# Fitting a minibinder to an ELM2 domain-containing protein

A binder for this site has to satisfy several kinds of chemistry at once. Aromatic and aliphatic side chains need covering, loops offer backbone groups for hydrogen bonds, and acidic and basic residues lie close together. The target is an ELM2 domain-containing protein from Prymnesiales, and the sequence used may be just one domain of it.

Target sequence: MPQAKVLDYLEQTKAVLARADGAPRFSEEVALSILHDLRYNAEAALAALRHCVAWMQPPPSPADAPTKPPGRAAAANSVLWLQRLREHQRRVAWSDGEKEALDAGITEYGKELASVYRAQTVLQEKSLPQLIEMYYVAGWRHQSP

Starting binder, 63 residues: SSLDRIMRRIEDYRRRYAEALRRLEEEGDEEKIARLKEVRGLGMLDVASGLISAEDFIRLALA

Predicted structure:
Amino acid sequence: MPQAKVLDYLEQTKAVLARADGAPRFSEEVALSILHDLRYNAEAALAALRHCVAWMQPPPSPADAPTKPPGRAAAANSVLWLQRLREHQRRVAWSDGEKEALDAGITEYGKELASVYRAQTVLQEKSLPQLIEMYYVAGWRHQSP
Amino acid sequence: SSLDRIMRRIEDYRRRYAEALRRLEEEGDEEKIARLKEVRGLGMLDVASGLISAEDFIRLALA
Repeated sequence: MPQAKVLDYLEQTKAVLARADGAPRFSEEVALSILHDLRYNAEAALAALRHCVAWMQPPPSPADAPTKPPGRAAAANSVLWLQRLREHQRRVAWSDGEKEALDAGITEYGKELASVYRAQTVLQEKSLPQLIEMYYVAGWRHQSP
Repeated sequence: SSLDRIMRRIEDYRRRYAEALRRLEEEGDEEKIARLKEVRGLGMLDVASGLISAEDFIRLALA
């Protein structure tokens, strides 16, 4: 695949993710891995990403009935994007200071994680969904009253 | 199948998200509306994987 077409694919991928509120950040590594798995079919990879991002957008109204749900193969490609984006997100490390700040915030605010997030300056490098994930699965459920 | 379970979680999340958003819009709670929109995409990643239920994720986001 010509380098110019790869660069165009990466720019389009970045643009799709940047326009989606609450979507994960662009990762060149993820985008290239998907392109590889789809046999360098950039059109298929971009279509799958647009479907994945559309899942993440609120339906604007009841009148927005989908014309047709994606076929099983197309849905699998969109799920591949979703899984790879999640796995990349999980590789973001939590420092001891960040864990301690989360502990302190939960002690003060309990499960009001938006309040924990706003109150702790060191947690500003994380996102609210990352706090929810850490709260739910990273051992906090074993420490709940 | 694995794909079917993931698709069911996605559909459940989208439905529960839409219900929560509609309720918050009726109440005029602009802070919670903004918060719900902020977390939607990343919440989809966790819910679709089975890490957390749609109900629990939304409850925690709006707590």

All structures and effects described here came from computed assessments of the interface, not from experiments.

The binder began with three helices. Helix 1 lay against the target's W55 and V79. Helix 2 met the target's loop around G22 and reached its R86, while helix 3 covered the target's I132 and Y135. Each round applied one or two swaps to the running best, and swaps always name binder residues.

## Helix 2 and the chain ends

Round 1 made E38S, and the modelled interface improved greatly. Glutamate and serine both only grazed the target's G22. Elsewhere, binder L42 gained contact with target A23, and binder A18 left target P59. These small differences do not explain so large a gain, though removing a long acidic side chain near the target's D21 may have helped. S38 was carried forward.

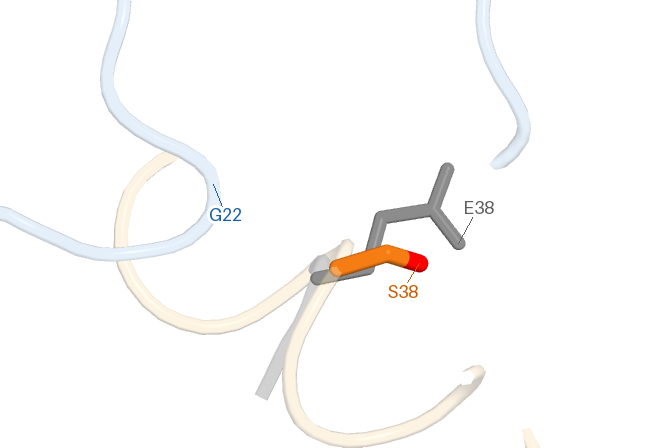
E38S beside target G22, with the old side chain gray, the new one orange and target residues blue. Throughout, dashed lines are the polar contacts of just the one model drawn; the description keeps to bonds found in a majority of the models.

Round 2 combined S49Y/A63D and came out far behind in the prediction, with no reliable placement of the binder. S49 had hydrogen-bonded to the target's R86, while A63 only brushed the target's K111 and E112. A tyrosine ring might crowd the arginine, but either swap could have been responsible. Neither was kept.

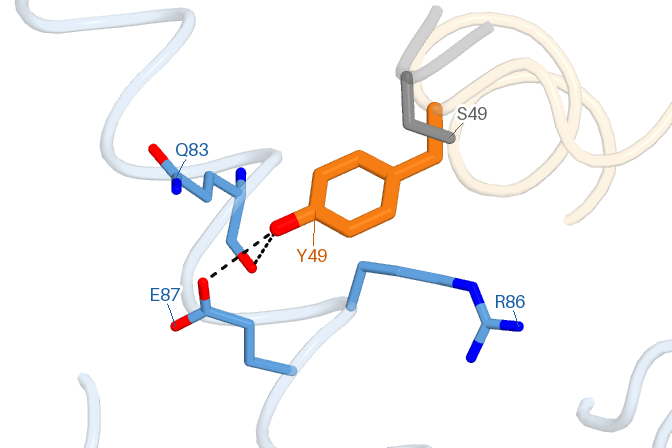
S49Y with target Q83, R86 and E87.

D46N, in round 3, was predicted to be severely damaging and also left the binding arrangement uncertain. D46 had formed a salt bridge with the target's R86, despite sitting near the target's acidic E133. Asparagine has nearly the same shape without the charge, which suggests that the attraction to R86 outweighed the repulsion from E133. The aspartate stayed.

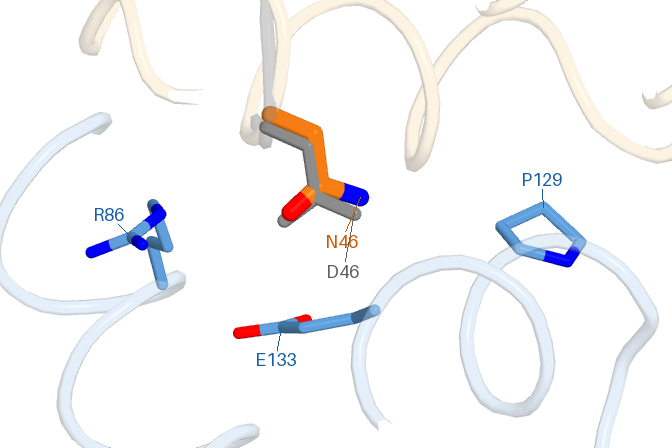
D46N with target R86, P129 and E133.

Round 4 paired L3F/D46E, which was computed to be highly unfavorable and gave no trustworthy model of the complex. L3 had rested against the target's R72 and V79. Phenylalanine adds bulk there, while glutamate at 46 keeps the charge but carries it on a longer arm. Either could have spoiled the fit, and both were dropped.

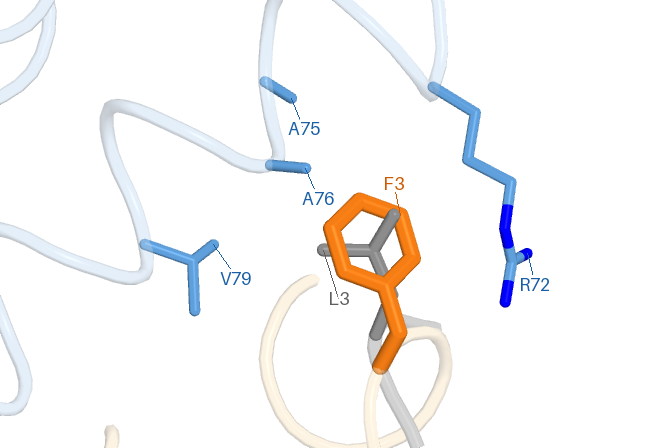
L3F with target R72, A75, A76 and V79.

## The hydrophobic flanks

With L60M in round 5, the modelled interface deteriorated sharply. L60 had covered the target's I132 and Y135. The longer, more flexible methionine also reached the target's L113 and Y136, but binder D56 lost its hydrogen bond to that same Y136. Touching more of the target did not make a better interface here, and the running best kept its leucine.

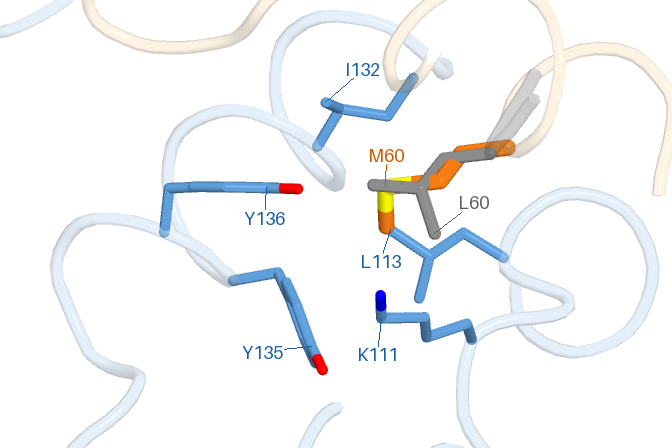
L60M with target K111, L113, I132, Y135 and Y136.

Round 6 introduced E31Q/V39K, which fell far behind in the prediction. Q31 found no stable partner to replace the salt bridge between E31 and the target's R118. V39 had lain against the target's L128 and P129, whereas K39 met the target's Y117 and hydrogen-bonded to its Q124 backbone. The binder moved, and its R35 left the target's A114 and L128. A charge pair and a nonpolar contact disappeared together, so their costs cannot be separated. The pair was discarded.

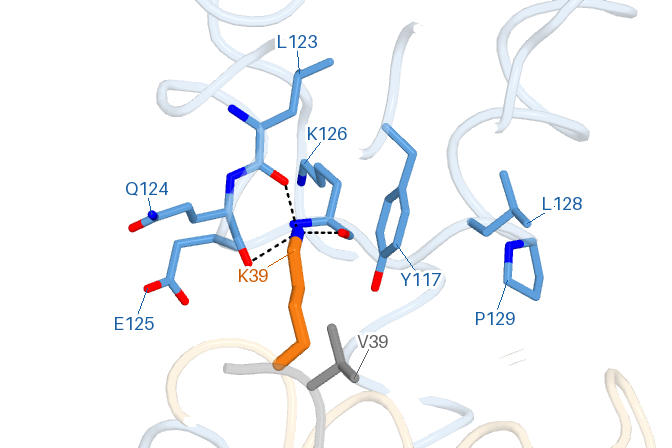
V39K with target Y117, L128, P129 and neighboring residues.

I6L, the swap in round 7, was computed to be strongly unfavorable and was not retained. Both isomers touched the target's V79, so the contacts offer no explanation. Their different branching may matter for the local fit or for packing within the binder.

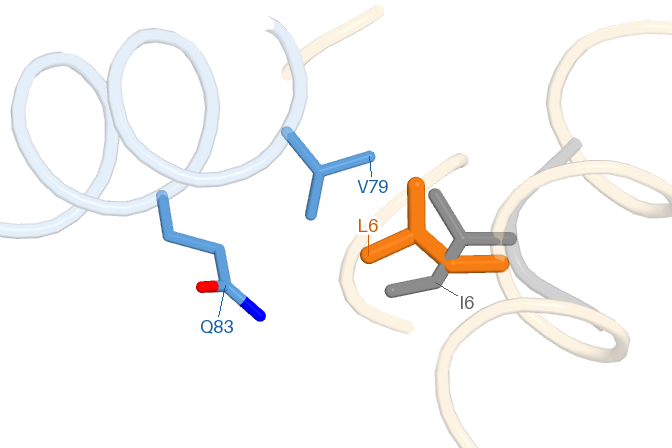
I6L with target V79 and Q83.

Round 8 tried M44V/L60K and came out behind in the prediction. Valine kept the methionine's contacts with the target's W55 and M56, but K60 left the target's I132 and Y135 for its V137. The binder settled differently, with its R35 and V39 both leaving target L128. A charged lysine is plausibly a poor cover for a nonpolar patch, though the shorter valine may have contributed. Neither swap went forward.

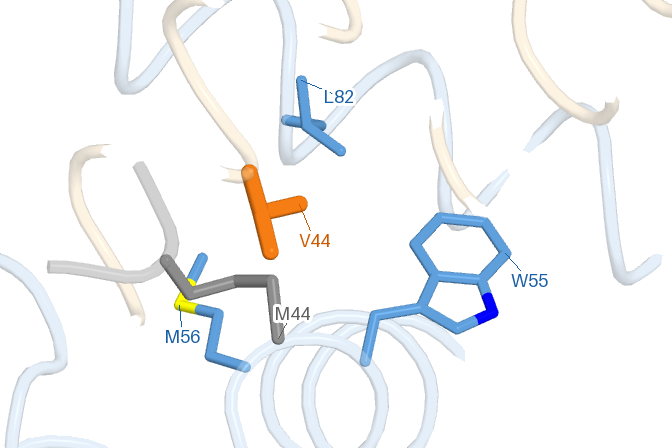
M44V with target W55, M56 and L82.

## The middle of helix 2 and its neighbors

In round 9, L42V/L60M was predicted to be advantageous. V42 retained the leucine's backbone hydrogen bond to the target's G22 and its contacts with target P24, Q89 and P129, giving up target A23. M60 spread from the target's I132 and Y135 to its K111, L113 and Y136. Binder K37 gained a backbone hydrogen bond to G22, while binder R40 lost a salt bridge to target D21 and binder D56 again lost its bond to Y136.

Since L60M alone had fared badly on the same background, the valine probably made the difference, perhaps by letting helix 2 sit more snugly against the loop. It was not tested alone, so the gain may depend on the pairing. Both swaps joined the running best.

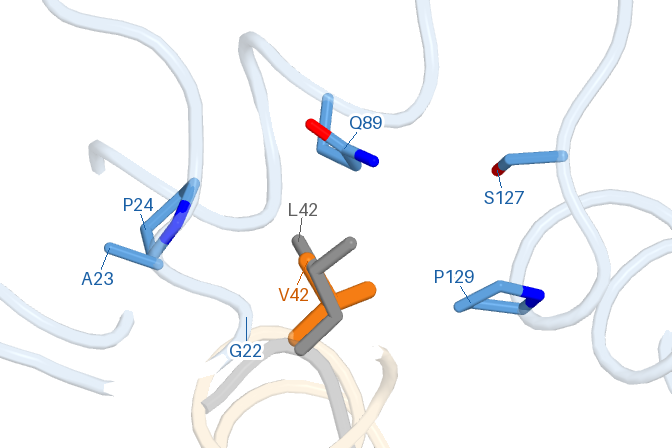
L42V with target G22, A23, P24, Q89, S127 and P129.

Round 10 made D46N/F57Q, and the modelled interface deteriorated badly. N46 traded the salt bridge with target R86 for a hydrogen bond to the target's P129 backbone. Q57 scarcely reached the target's I132, which the phenylalanine had covered, and binder K37 lost its bond to target G22. D46N had already been damaging alone, so the glutamine's share is unclear. Both were set aside.

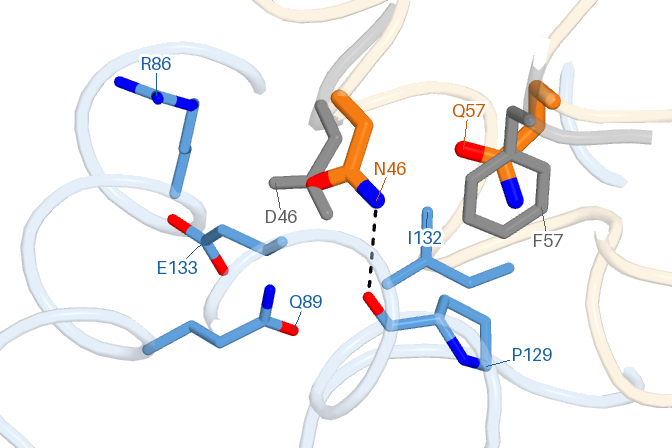
D46N/F57Q with target R86, Q89, P129, I132 and E133.

S38G followed in round 11 and was computed to be very unfavorable. Like serine, glycine made only glancing contact with the target's G22. However, binder K37 and G41 lost their backbone hydrogen bonds to target G22 and D21, respectively. Glycine may have loosened this stretch of helix. Taken with round 1, this suggests that position 38 benefits from a small side chain but suffers from having none. Serine remained.

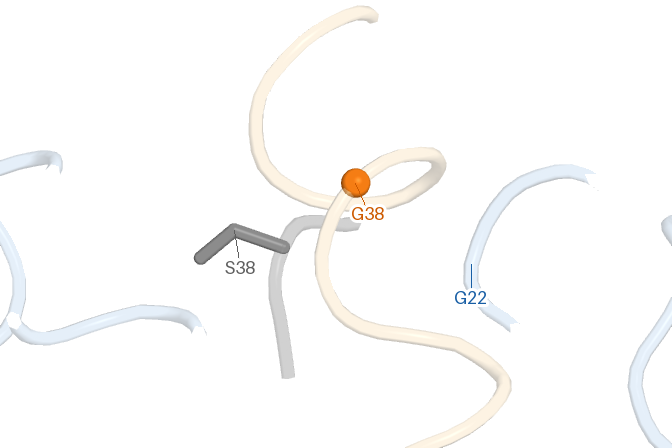
S38G beside target G22.

Round 12 brought I10L/L45Y, which landed far behind in the prediction without a dependable bound arrangement. I10 had touched the target's W55 and L82, and L45 had nestled among the target's P24, L82, L85 and R86. Tyrosine may be too large for that space, but the change of branching at 10 cannot be cleared. The running best was unchanged.

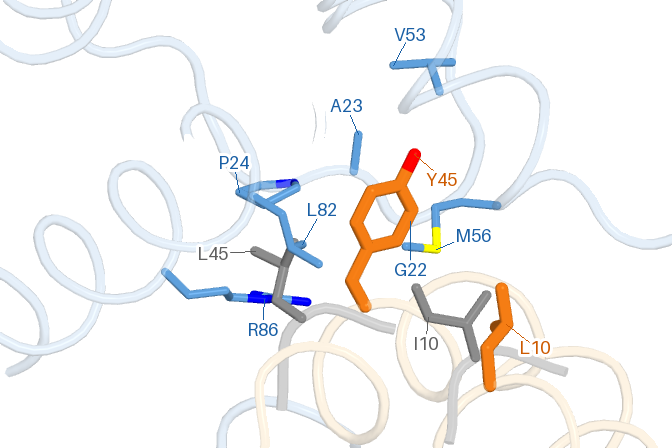
I10L/L45Y with target G22, A23, P24, V53, M56, L82 and R86.

## Helix 3 and the loop before it

Round 13 tested L51M/F57Y, and the modelled interface improved. M51 stayed against the target's E133 but gave up the leucine's contact with target V137. Y57 covered the target's I132 as phenylalanine had, keeping the aromatic ring while adding a hydroxyl. The contacts do not account for the gain, and neither swap can claim it individually. Both were carried forward.

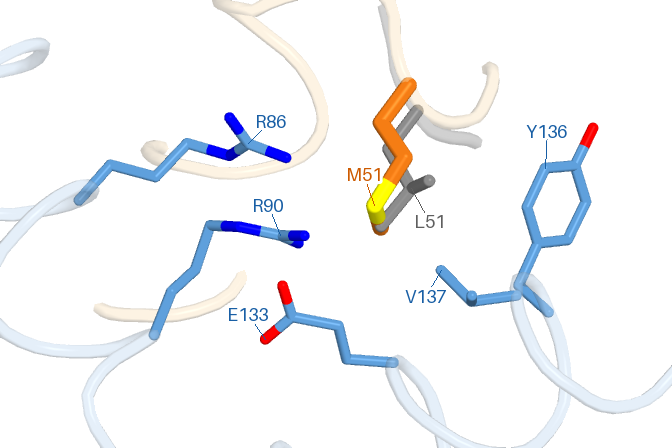
L51M with target R86, R90, E133, Y136 and V137.

A61Y, in round 14, was predicted to be highly damaging. The alanine had only skimmed the target's L128 and I132. Tyrosine lay against target Y117 and L128, and its backbone hydrogen-bonded to target R118. The binder was displaced, however: its R35 left target A114 and L128, and its K37 lost the bond to target G22. The ring apparently made room for itself at the expense of helix 2, and it was not kept.

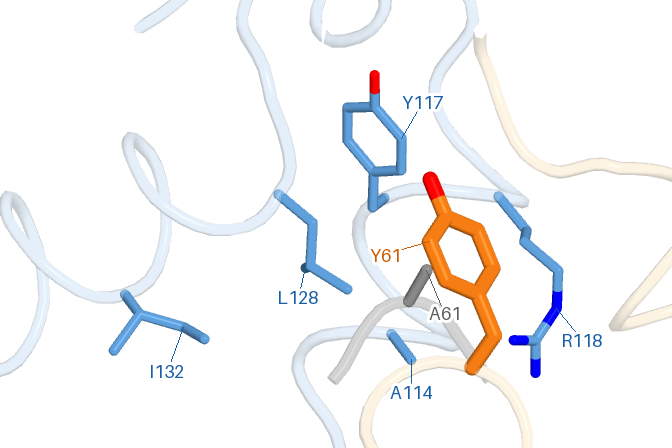
A61Y with target A114, Y117, R118, L128 and I132.

## Facing the target's G22 and W55

Round 15 combined G41F/V42H and was computed to be strongly unfavorable. F41 touched the target's G22, A23, P24 and M56, and H42 hydrogen-bonded to target Q89. Yet the backbone bonds that G41 and V42 had made with the target's loop vanished, as did the one from binder K37. Larger side chains probably held the two backbones apart, though the blame cannot be divided. The pair was rejected.

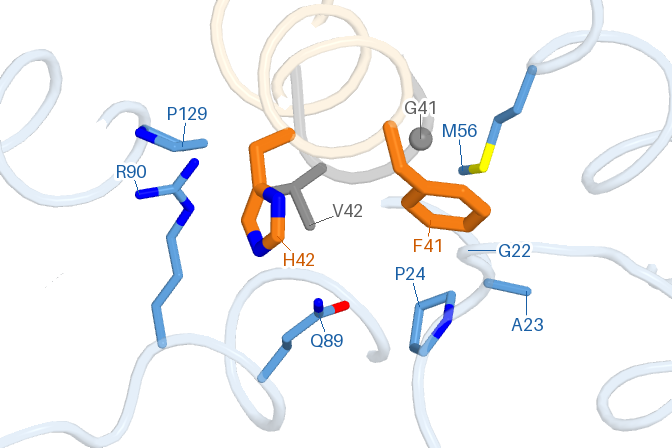
G41F/V42H with target G22, A23, P24, M56, Q89, R90 and P129.

M44L was predicted to be tolerated in round 16, leaving the design about level. Leucine met the target's W55 and M56 just as methionine had, although binder R40 lost touch with target P58. A nonpolar side chain of similar size seems sufficient here. With no clear gain, M44 stayed.

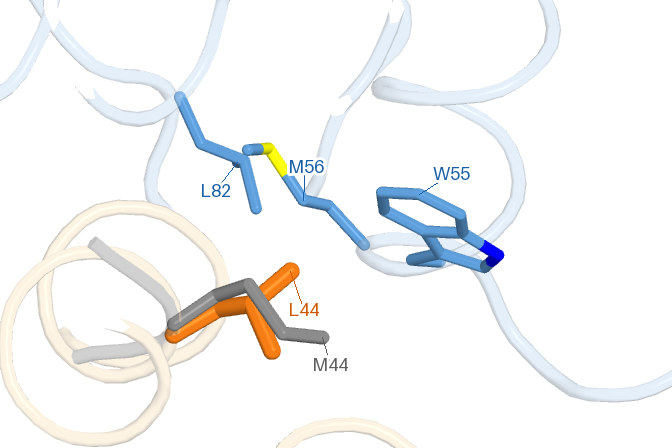
M44L with target W55, M56 and L82.

In round 17, K37L came out far behind in the prediction, and the binder could not be positioned with confidence. K37 had bonded to the target's G22 through its backbone, which leucine could also do in principle. Losing a positive charge near the target's acidic D21 might matter, but no salt bridge was seen to support that idea. Lysine was retained.

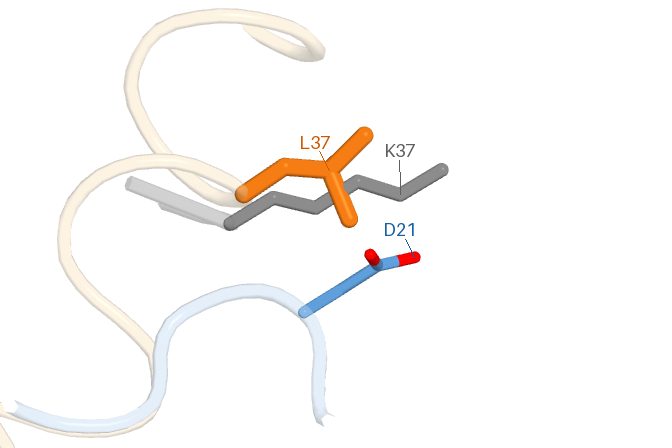
K37L with target D21.

## The polar edges

Round 18 made R14K/S49R, which was computed to be severely unfavorable and produced no convincing binding geometry. R14 had lain against the target's W55 and hydrogen-bonded to its backbone, roles that lysine may fill less well without the flat guanidinium group. Arginine at 49 would put a positive charge beside the target's R86, the serine's former partner. Either could explain the result, and neither was adopted.

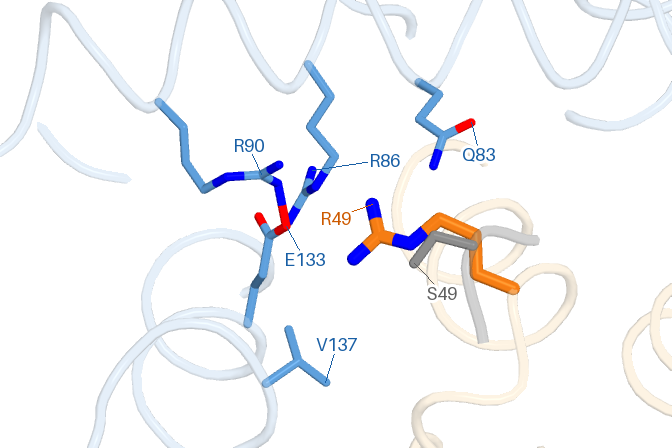
S49R with target Q83, R86, R90, E133 and V137.

With A63K in round 19, the modelled interface deteriorated steeply. Alanine had lightly touched the target's K111 and E112. Lysine only brushed E112 and formed no salt bridge, while binder R14 gained a hydrogen bond to the target's Q57 backbone. The contacts leave the drop unexplained, and alanine stayed.

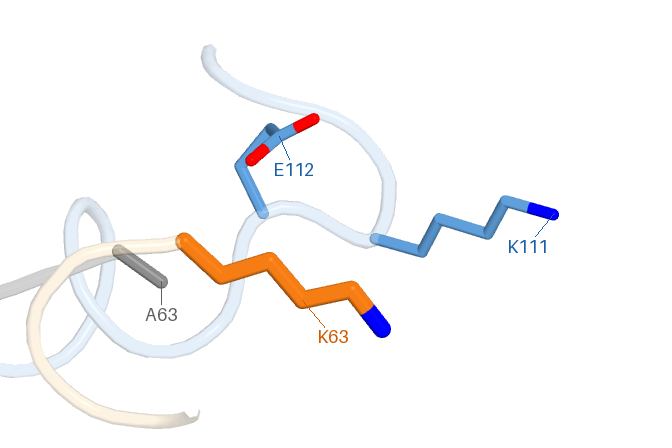
A63K with target K111 and E112.

## The interface as a whole

The best design overall was the one from round 13, carrying E38S/L42V/L51M/F57Y/L60M. It came out far ahead of the start in the prediction, with a confidently modelled interface.

Final binder: SSLDRIMRRIEDYRRRYAEALRRLEEEGDEEKIARLKSVRGVGMLDVASGMISAEDYIRMALA

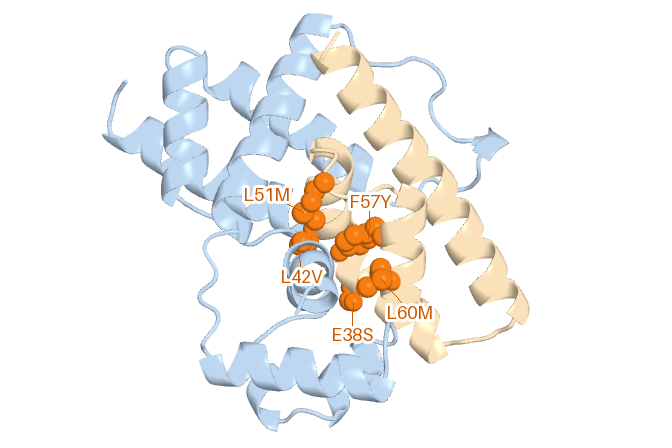
The final complex, with the target pale blue, the binder pale orange and side chains that differ from the start as orange spheres.

The predictions favor a close backbone fit between binder positions 37, 41 and 42 and the target's D21–G22 loop. That went with lysine at 37, serine at 38, glycine at 41 and a compact valine at 42. They also favor aspartate at 46 to pair with the target's R86, with serine at 49 alongside. Binder E31 and R14 supplied further polar anchors at target R118 and W55, though neither was varied alone.

Around these, the modelled interface relied on nonpolar cover. Binder I6 sat on target V79, L45 against target L82 and L85, and V39 against target L128 and P129. Methionine or leucine at 44 suited target W55 and M56. An aromatic ring at 57 and methionine at 60 covered the patch around target I132, with M60 favored only alongside V42, and Y57 tested only alongside M51.

The computed results argue against neutralizing D46, putting glutamate or glycine at 38, and introducing a bulky ring at 61 or lysine at 63. Paired swaps also cast doubt on rings at 41, 45 and 49, and on lysine at 39 and 60. Even a conservative change such as I6L deserves checking, and added contacts were a poor bargain in the predictions when they cost the backbone bonds to the target's loop.